# Nanobody changes against a bacterial DUF2442 domain-containing protein

The starting design was a 116-residue nanobody (VHH) modelled with all three CDR loops against its target, a bacterial DUF2442 domain-containing protein.

Target sequence: MREYYDEKIKDIVFVASEIICAKSVEPLENYRLLITFSNCEKKVYDALALLEKPNFAPLKNKAFFNTARVECGTVVWNDELDLCPEDLWEKSKTI

Starting nanobody: QVQLVESGGGLVQPGGRLRLSCAASGFGYYVWAMQWYRQSPGTERELVAAIRLFYGTTDYGDSVKGRFTISRDNAKTTVYLEMNSLKPEDTATYYCSAYRRFMTYWGRGTQVTVSS

Folding the sequences together gives this model.
Amino acid sequence: MREYYDEKIKDIVFVASEIICAKSVEPLENYRLLITFSNCEKKVYDALALLEKPNFAPLKNKAFFNTARVECGTVVWNDELDLCPEDLWEKSKTI
Amino acid sequence: QVQLVESGGGLVQPGGRLRLSCAASGFGYYVWAMQWYRQSPGTERELVAAIRLFYGTTDYGDSVKGRFTISRDNAKTTVYLEMNSLKPEDTATYYCSAYRRFMTYWGRGTQVTVSS
């Protein structure tokens, strides 16, 4: 449960208890991620498009890409590099 | 030193249009979403439009859907709100916000007044 700063007005964007979020992640070949979500579904996220953005360029290093982990319901590489959980769910494909 | 600066507000006639801008600076990381909220005196602040910044996914409040459009520049440092077919009930202070990991940052707001 999160939404501690929900104060109805300032930070209404996410309510963790009502959205599907990541539970685990496994890096695959070709800059892909196998993600298990809170509803037990498994989907593959193609992270190749991330590499085109300057903020995400460090992920080109495969050893760093492979350190992906789940924190606070989403995929994280470090304190400054993570993904929006709604994007993960919406853009990942069921396999 | 995170800052969100709104601009583009003003007085406009019913049926008119305005374009609001929100310039973001001081973020050292990728922000997940940016949003426009509005508030009239005596009411609660309401969501107008949101954009998730990586893929450009948008969402709108029911009262503005079809009339307002949120967008961003290529550098993703500025978001815009195009407001068309303005009505007196759109009169409010419009606030920009930025969201990541349950932290929300707010701008100071810009006034929009729709009056005949």
């Amino acid at each position: 449960m999160r939404e501690y700063y929900d104060e109805k007005i300032k930070d209404i964007v996410f309510v963790a208890s009502e959205i599907i979020c990541a539970k685990s992640v496994e890096p695959l070949e070709n800059y892909r991620l196998l993600i298990t979500f809170s509803n037990c579904e498994k989907k593959v996220y193609d992270a190749l498009a991330l590499l085109e953005k300057p903020n995400f360029a460090p992920l080109k290093n495969k050893a760093f890409f492979n350190t992906a982990r789940v924190e606070c319901g989403t995929v994280v590489w470090n304190d400054e590099l993570d993904l929006c959980p709604e994007d993960l769910w919406e853009k990942s494909k069921t396999i | 030193q995170v800052q969100l600066v709104e601009s583009g507000g003003g007085l406009v006639q019913p049926g008119g249009r305005l374009r609001l801008s929100c310039a973001a600076s001081g973020f050292g990381y990728y922000v997940w979403a940016m949003q426009w909220y509005r508030q009239s005196p005596g009411t609660e602040r309401e969501l107008v439009a949101a954009i998730r910044l990586f893929y450009g996914t948008t969402d709108y409040g029911d009262s503005v859907k079809g009339r307002f459009t949120i967008s961003r520049d290529n550098a993703k440092t500025t978001v815009y709100l195009e407001m068309n077919s303005l009505k007196p009930e759109d009169t409010a202070t419009y606030y920009c916000s930025a969201y990541r990991r349950f932290m929300t940052y707010w701008g100071r707001g810009t006034q929009v007044t729709v009056s005949s």

All structures and binding changes here were predicted by computation, not observed in experiments. Numbering runs sequentially along each chain, without an antibody scheme.

In CDR1, Trp32 lay across the target's Thr74 and Asp82–Pro85 stretch, while Tyr29 and Tyr30 met target Glu80 and Phe56. In CDR2, Arg52 formed salt bridges with target Asp87 and Glu90, with Phe54 and Tyr55 bound nearby. Arg100 and Arg101 of CDR3 paired with target Asp82. Each design was compared with the reference, meaning the best design up to that point.

## W32H

W32H came out far behind in the prediction. The binder's Trp32 had covered target Thr74, Asp82, Leu83, Cys84 and Pro85, and hydrogen-bonded to Asp82. Histidine can also donate a hydrogen bond, but its smaller, more polar ring probably covered too little of this patch. The variant could not be placed reliably, and the starting design remained the reference.

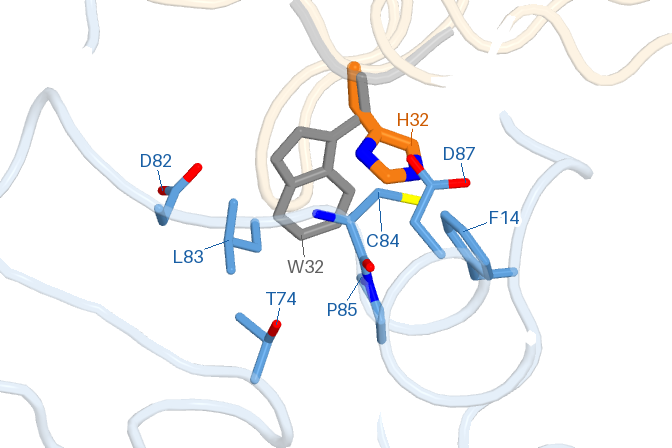
W32H overlaid on the reference pose near target Thr74 and Asp82–Pro85, with the old side chain gray, the new one orange and target residues blue. Each close-up shows one of several predicted models, with close polar atoms joined by dashes; the discussion ignores those that don't recur across predictions.

## G28A+T57Q+T104N

Predicted binding was improved by G28A+T57Q+T104N. Like the residues they replaced, the binder's Ala28 only grazed target Glu80, Gln57 only grazed target Asp87, Glu90 and Lys91, and Asn104 had no lasting contact. The nanobody settled differently, but the contacts did not explain the gain or single out one change. This design became the reference.

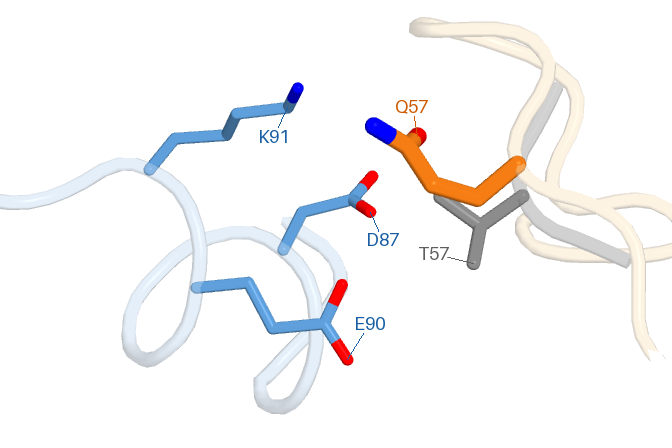
T57Q beside target Asp87, Glu90 and Lys91.

## Y29S+W32Y+Q57L

Y29S+W32Y+Q57L was computed to be strongly unfavorable, and no dependable complex emerged. Serine removed the CDR1 ring that had rested on target Glu80, tyrosine replaced the broader indole over Asp82–Pro85, and leucine put a nonpolar group near a charged target helix. Any of these could have contributed, and none was kept.

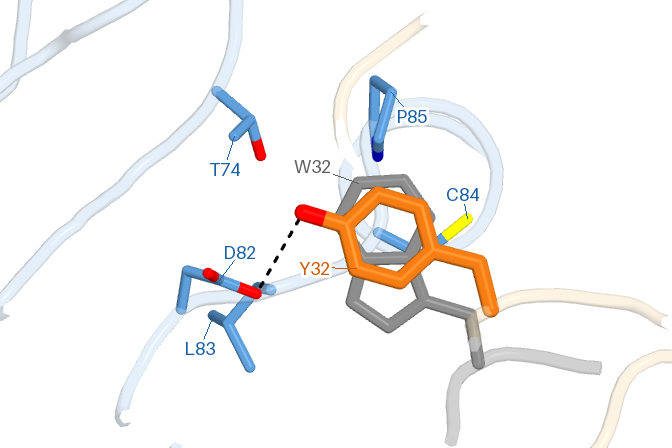
W32Y with target Thr74 and Asp82–Pro85.

## A28D+Y29N+F102Y

A28D+Y29N+F102Y fell behind the reference in the prediction. The nanobody moved, and its Asp28 made a backbone hydrogen bond with target Asn55. Asn29 only brushed that residue, giving up tyrosine's contact with Glu80. In CDR3, Tyr102 kept phenylalanine's contact with target Pro85, reached Tyr4 and Cys72, and hydrogen-bonded to the Cys72 backbone. The added hydrogen bonds evidently did not offset the costs, and the design was dropped.

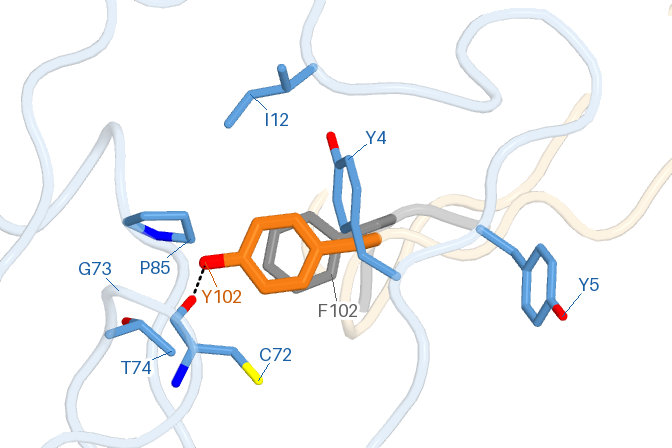
F102Y among target residues including Tyr4, Cys72 and Pro85.

## Y29I+F54Y+Y55K

The predicted effect of Y29I+F54Y+Y55K was strongly negative, leaving the binding mode uncertain. Besides losing the Tyr29 ring, the binder gained a hydroxyl where Phe54 had met target Ala49, Leu50, Lys53 and Phe56, a largely nonpolar surface. Lysine replaced Tyr55, which had hydrogen-bonded to target Tyr45 and lain against Asp87 and Lys91, and its charge may have been repelled by Lys91. The reference stood.

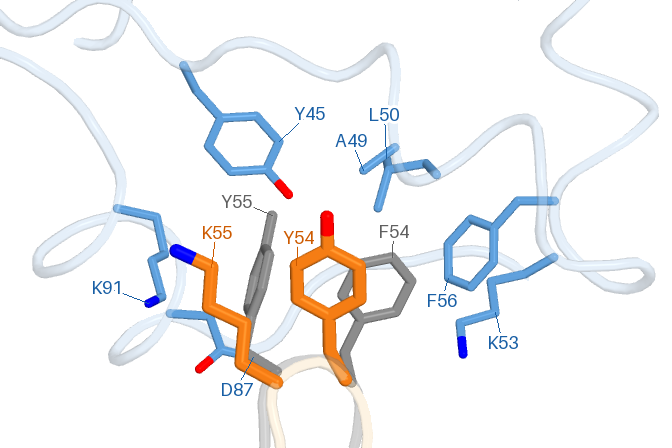
F54Y and Y55K overlaid on the reference pose near target Tyr45, Leu50, Phe56, Asp87 and Lys91.

## Q57E

Q57E left predicted binding essentially unchanged. Where the binder's Gln57 had made only glancing contact, glutamate leaned on target Lys91 and formed a salt bridge with it, but also approached the negative Glu90. Binder Phe54 lost contact with target Phe56 as well. The gains and losses plausibly cancelled, and glutamine stayed.

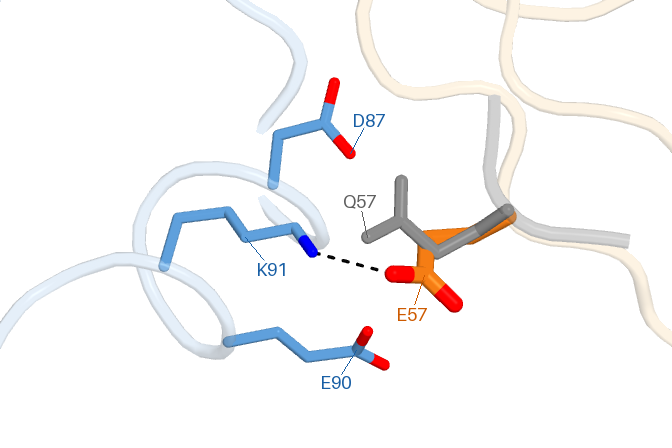
Q57E beside target Asp87, Glu90 and Lys91.

## F54M

F54M came out ahead in the prediction. Methionine kept this CDR2 position against target Leu50, Lys53 and Phe56, though no longer against Ala49. The nanobody repositioned, and its Gln57 now hydrogen-bonded to target Asp87 and Glu90. A flexible nonpolar chain may have fitted the patch in a way that let the rest of the loop sit better. This design became the reference.

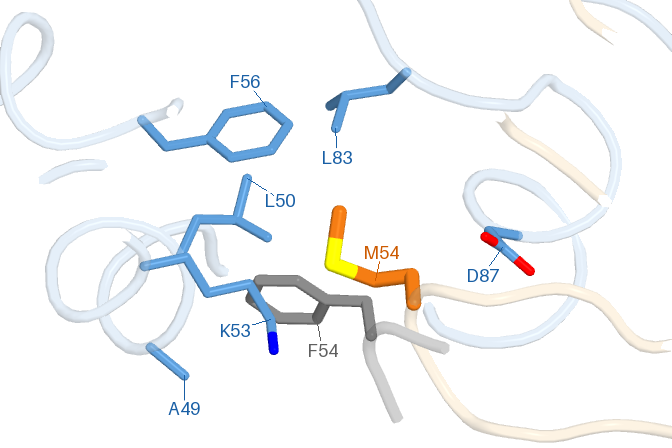
F54M among target residues including Ala49, Leu50, Lys53 and Phe56.

## A28N+Y29H+R101N

Predicted binding was sharply reduced by A28N+Y29H+R101N, which had no well-defined placement. The binder's Arg101 had formed salt bridges with target Glu71 and Asp82, lain against Val76 and hydrogen-bonded to the Asn78 backbone. Short, neutral asparagine could hardly replace that, although the CDR1 changes near target Glu80 may also have mattered. The design was set aside.

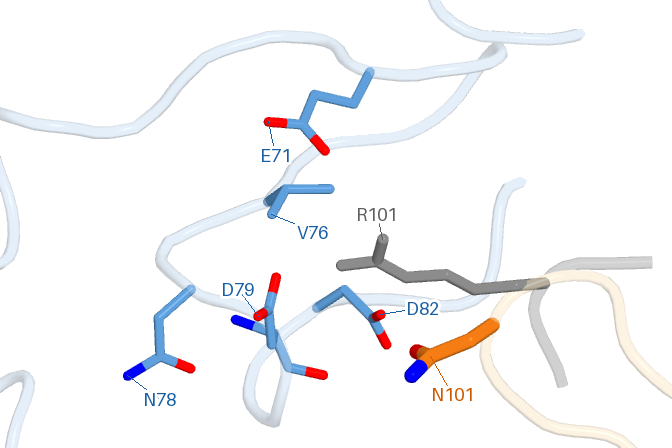
R101N overlaid on the reference pose near target Glu71, Val76, Asn78 and Asp82.

## Y55N

Y55N was computed to be highly unfavorable. The binder's Tyr55 had hydrogen-bonded to target Tyr45 while lying against Asp87 and Lys91, whereas asparagine made only a hydrogen bond to Asp87. The nanobody shifted, losing Gln57's hydrogen bonds and Arg101's packing against target Asp82. The long aromatic side chain therefore seemed to help seat the wider interface, and it was retained.

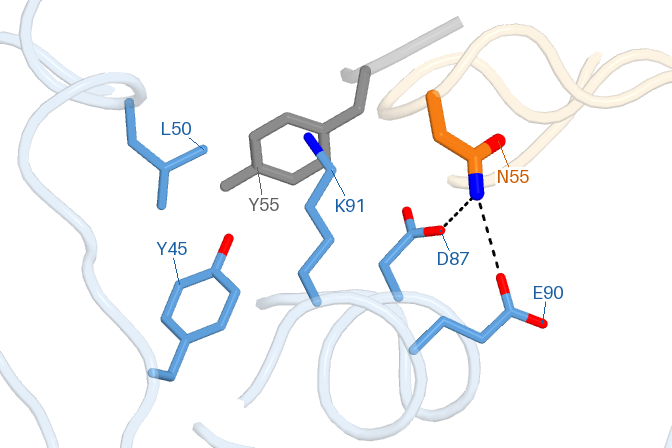
Y55N with target Tyr45, Leu50, Asp87, Glu90 and Lys91.

## Y30F+F102M+N104L

Y30F+F102M+N104L finished far behind in the prediction, without a trustworthy bound structure. The binder lost the hydroxyl of Tyr30, which had sat against target Asn55 and Phe56, and the ring of Phe102, which had met target Phe14 and Pro85. Leucine replaced an asparagine only loosely near target Lys8 and Ile12. Their effects could not be separated, and none was carried forward.

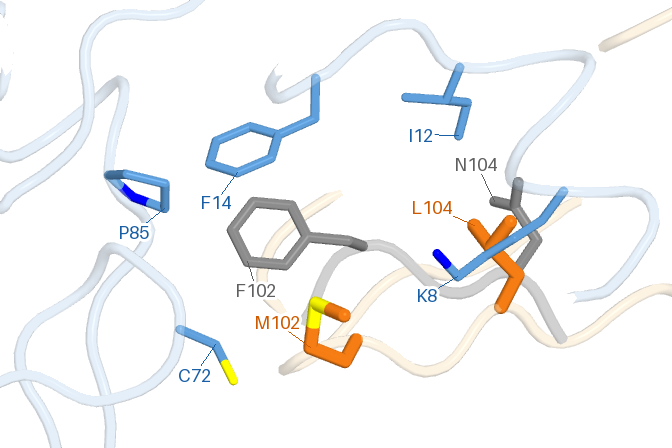
F102M and N104L overlaid on the reference pose near target Lys8, Ile12, Phe14, Cys72 and Pro85.

## F102R

F102R had a large negative predicted effect. The binder's arginine left target Phe14 and Pro85 for Ile9, Cys72 and a salt bridge with Glu71. In the altered orientation, framework residues met the target's N-terminal region, but binder Tyr30 lost target Phe56 and binder Trp32 lost Asp82. The new charge pair apparently could not compensate for the disturbed packing, so phenylalanine stayed.

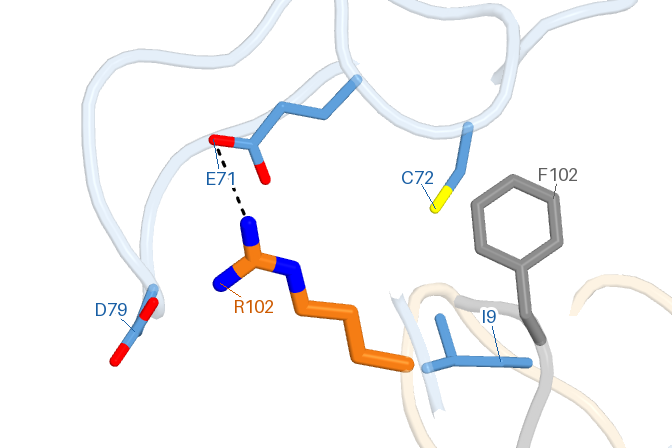
F102R near target Ile9, Glu71, Cys72 and Asp79, with the old binder overlaid on the new pose.

## F102V

With F102V, predicted binding was greatly reduced, and the nanobody could not be positioned with confidence. Valine kept this CDR3 position nonpolar, but was probably too short to span target Phe14 and Pro85 as the ring had. The reference was unchanged.

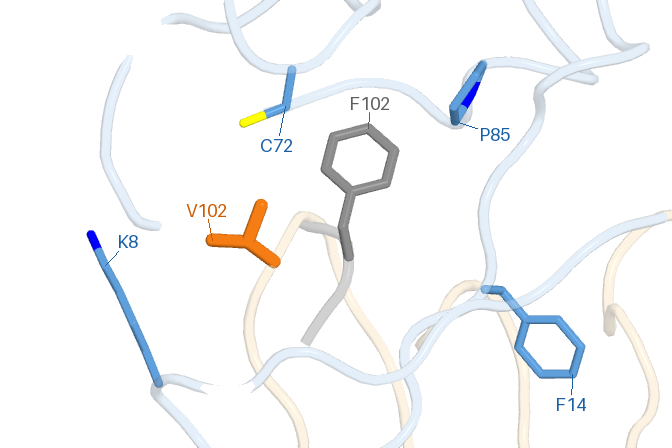
F102V with target Lys8, Phe14, Cys72 and Pro85.

## W32H on the Met54 reference

Repeated on the newer reference, W32H was computed to be strongly unfavorable and yielded no reliable complex. The binder's Trp32 had still covered target Thr74 and Asp82–Pro85, and the changes accepted since the first attempt did not make a smaller ring tolerable. Tryptophan was kept.

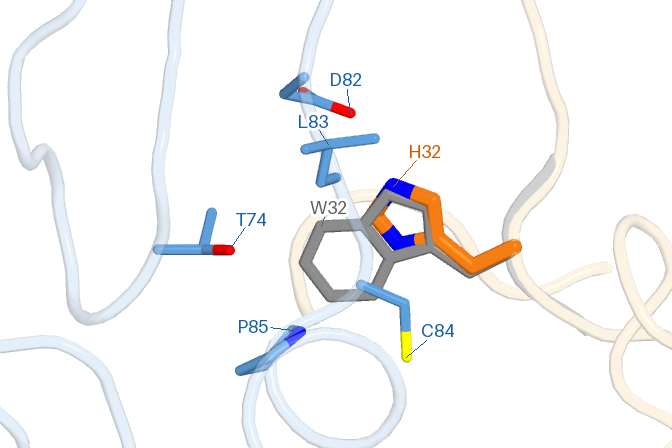
W32H overlaid on the reference pose at target Thr74 and Asp82–Pro85.

## M54V+Y55Q+N104D

M54V+Y55Q+N104D came out far behind in the prediction and was discarded. The binder's shorter Val54 lost target Leu50, though it kept Lys53 and Phe56 and made a backbone hydrogen bond with Lys53. Gln55 preserved tyrosine's contacts with target Tyr45, Asp87 and Lys91, and Asp104 made no persistent contact. The nanobody moved and Gln57's hydrogen bonds disappeared, suggesting that CDR2 fitted less well despite keeping most of its partners.

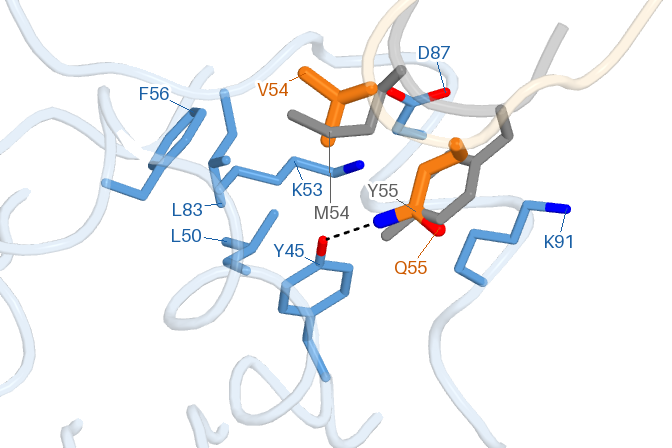
M54V and Y55Q near target Tyr45, Leu50, Lys53, Phe56, Asp87 and Lys91.

## A28K+W32H+M103N

The predicted effect of A28K+W32H+M103N was strongly negative. In a rearranged complex, the binder's Lys28 lay against target Glu80, which alanine had only skimmed, while position 103 still had no stable contact. His32 kept the hydrogen bond to target Asp82 and touched Leu83 and Cys84, but lost Thr74 and Pro85. This fitted the idea that tryptophan's breadth mattered beyond its hydrogen bond, though the other changes may have contributed. The reference stood.

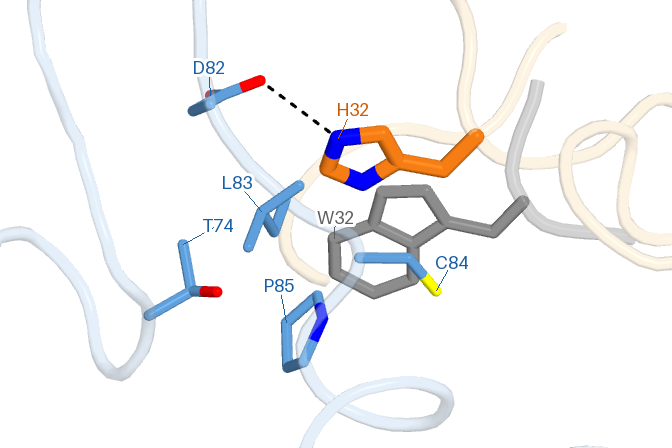
W32H with target Thr74 and Asp82–Pro85.

## Y29D+R101S+F102V

Y29D+R101S+F102V greatly reduced predicted binding and left the placement unresolved. Aspartate put a negative charge where the binder had met target Glu80, and serine removed the salt bridges to target Glu71 and Asp82. F102V had already been very costly alone, so little could be concluded about the other changes. None was adopted.

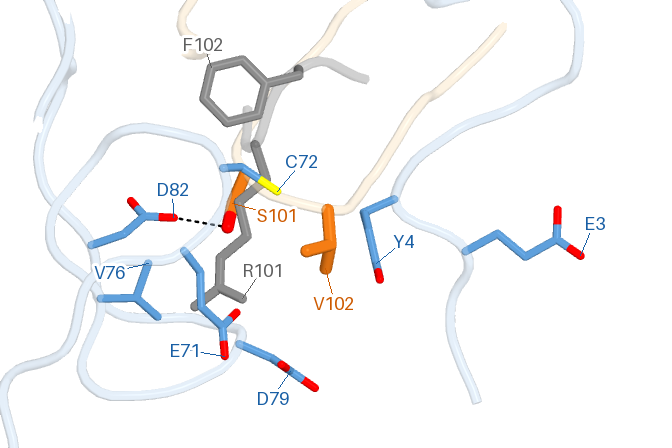
R101S and F102V near target residues including Glu71, Cys72, Val76 and Asp82.

## W32M

W32M was computed to be very unfavorable, with no convincing bound arrangement. Methionine was nonpolar, but offered neither the flat face that the binder's Trp32 laid over target Thr74 and Asp82–Pro85 nor its hydrogen bond to Asp82. Both losses probably counted, and the reference was retained.

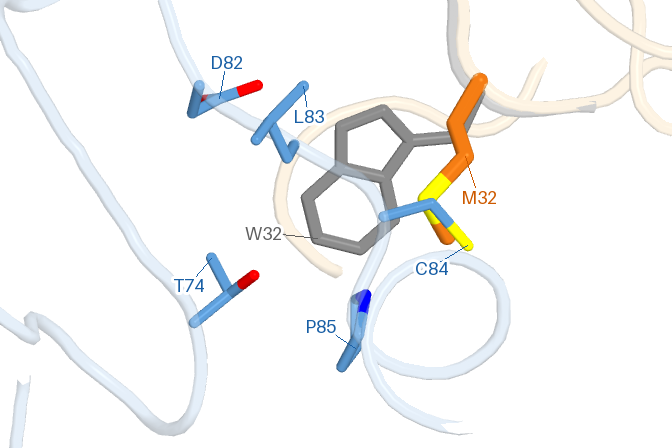
W32M overlaid on the reference pose at target Thr74 and Asp82–Pro85.

## Final design and target preferences

The best design carried G28A+F54M+T57Q+T104N. It came out far ahead of the start in the prediction, with a confidently modelled interface.

Final nanobody: QVQLVESGGGLVQPGGRLRLSCAASGFAYYVWAMQWYRQSPGTERELVAAIRLMYGQTDYGDSVKGRFTISRDNAKTTVYLEMNSLKPEDTATYYCSAYRRFMNYWGRGTQVTVSS

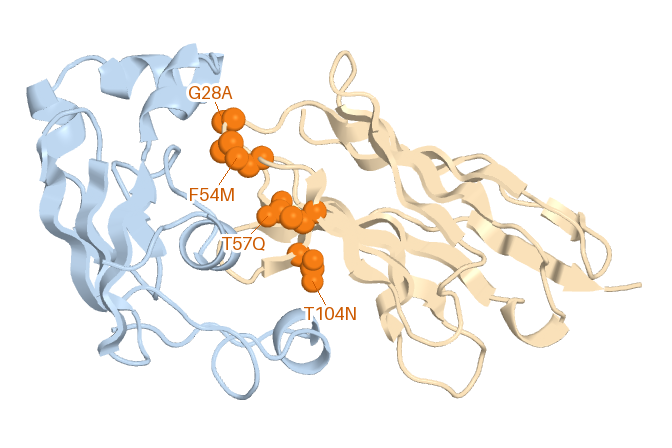
The final complex, with the target pale blue, the binder pale orange and side chains that differ from the start as orange spheres.

The predictions favored large aromatic side chains at three binder positions: Trp32 over target Thr74 and Asp82–Pro85, Tyr55 against Tyr45, Asp87 and Lys91, and Phe102 against Phe14 and Pro85. Every single change at these positions was very costly. At binder position 54, flexible, nonpolar methionine was preferred to phenylalanine against target Leu50, Lys53 and Phe56. Position 57 suited a polar residue, with glutamine ultimately hydrogen-bonding to target Asp87 and Glu90, while glutamate had offered no net gain.

The binder's arginines complemented the acidic surface: Arg52 paired with target Glu86, Asp87 and Glu90, Arg100 with Asp82, and Arg101 with Glu71 and Asp82. Binder Tyr29 and Tyr30 added packing at target Glu80, Asn55 and Phe56. Support for these positions was less direct, since none was changed alone.

Overall, the predictions favored preserving broad packing and charge pairing, and disfavored shrinking the aromatic anchors or trading them for an isolated hydrogen bond or salt bridge.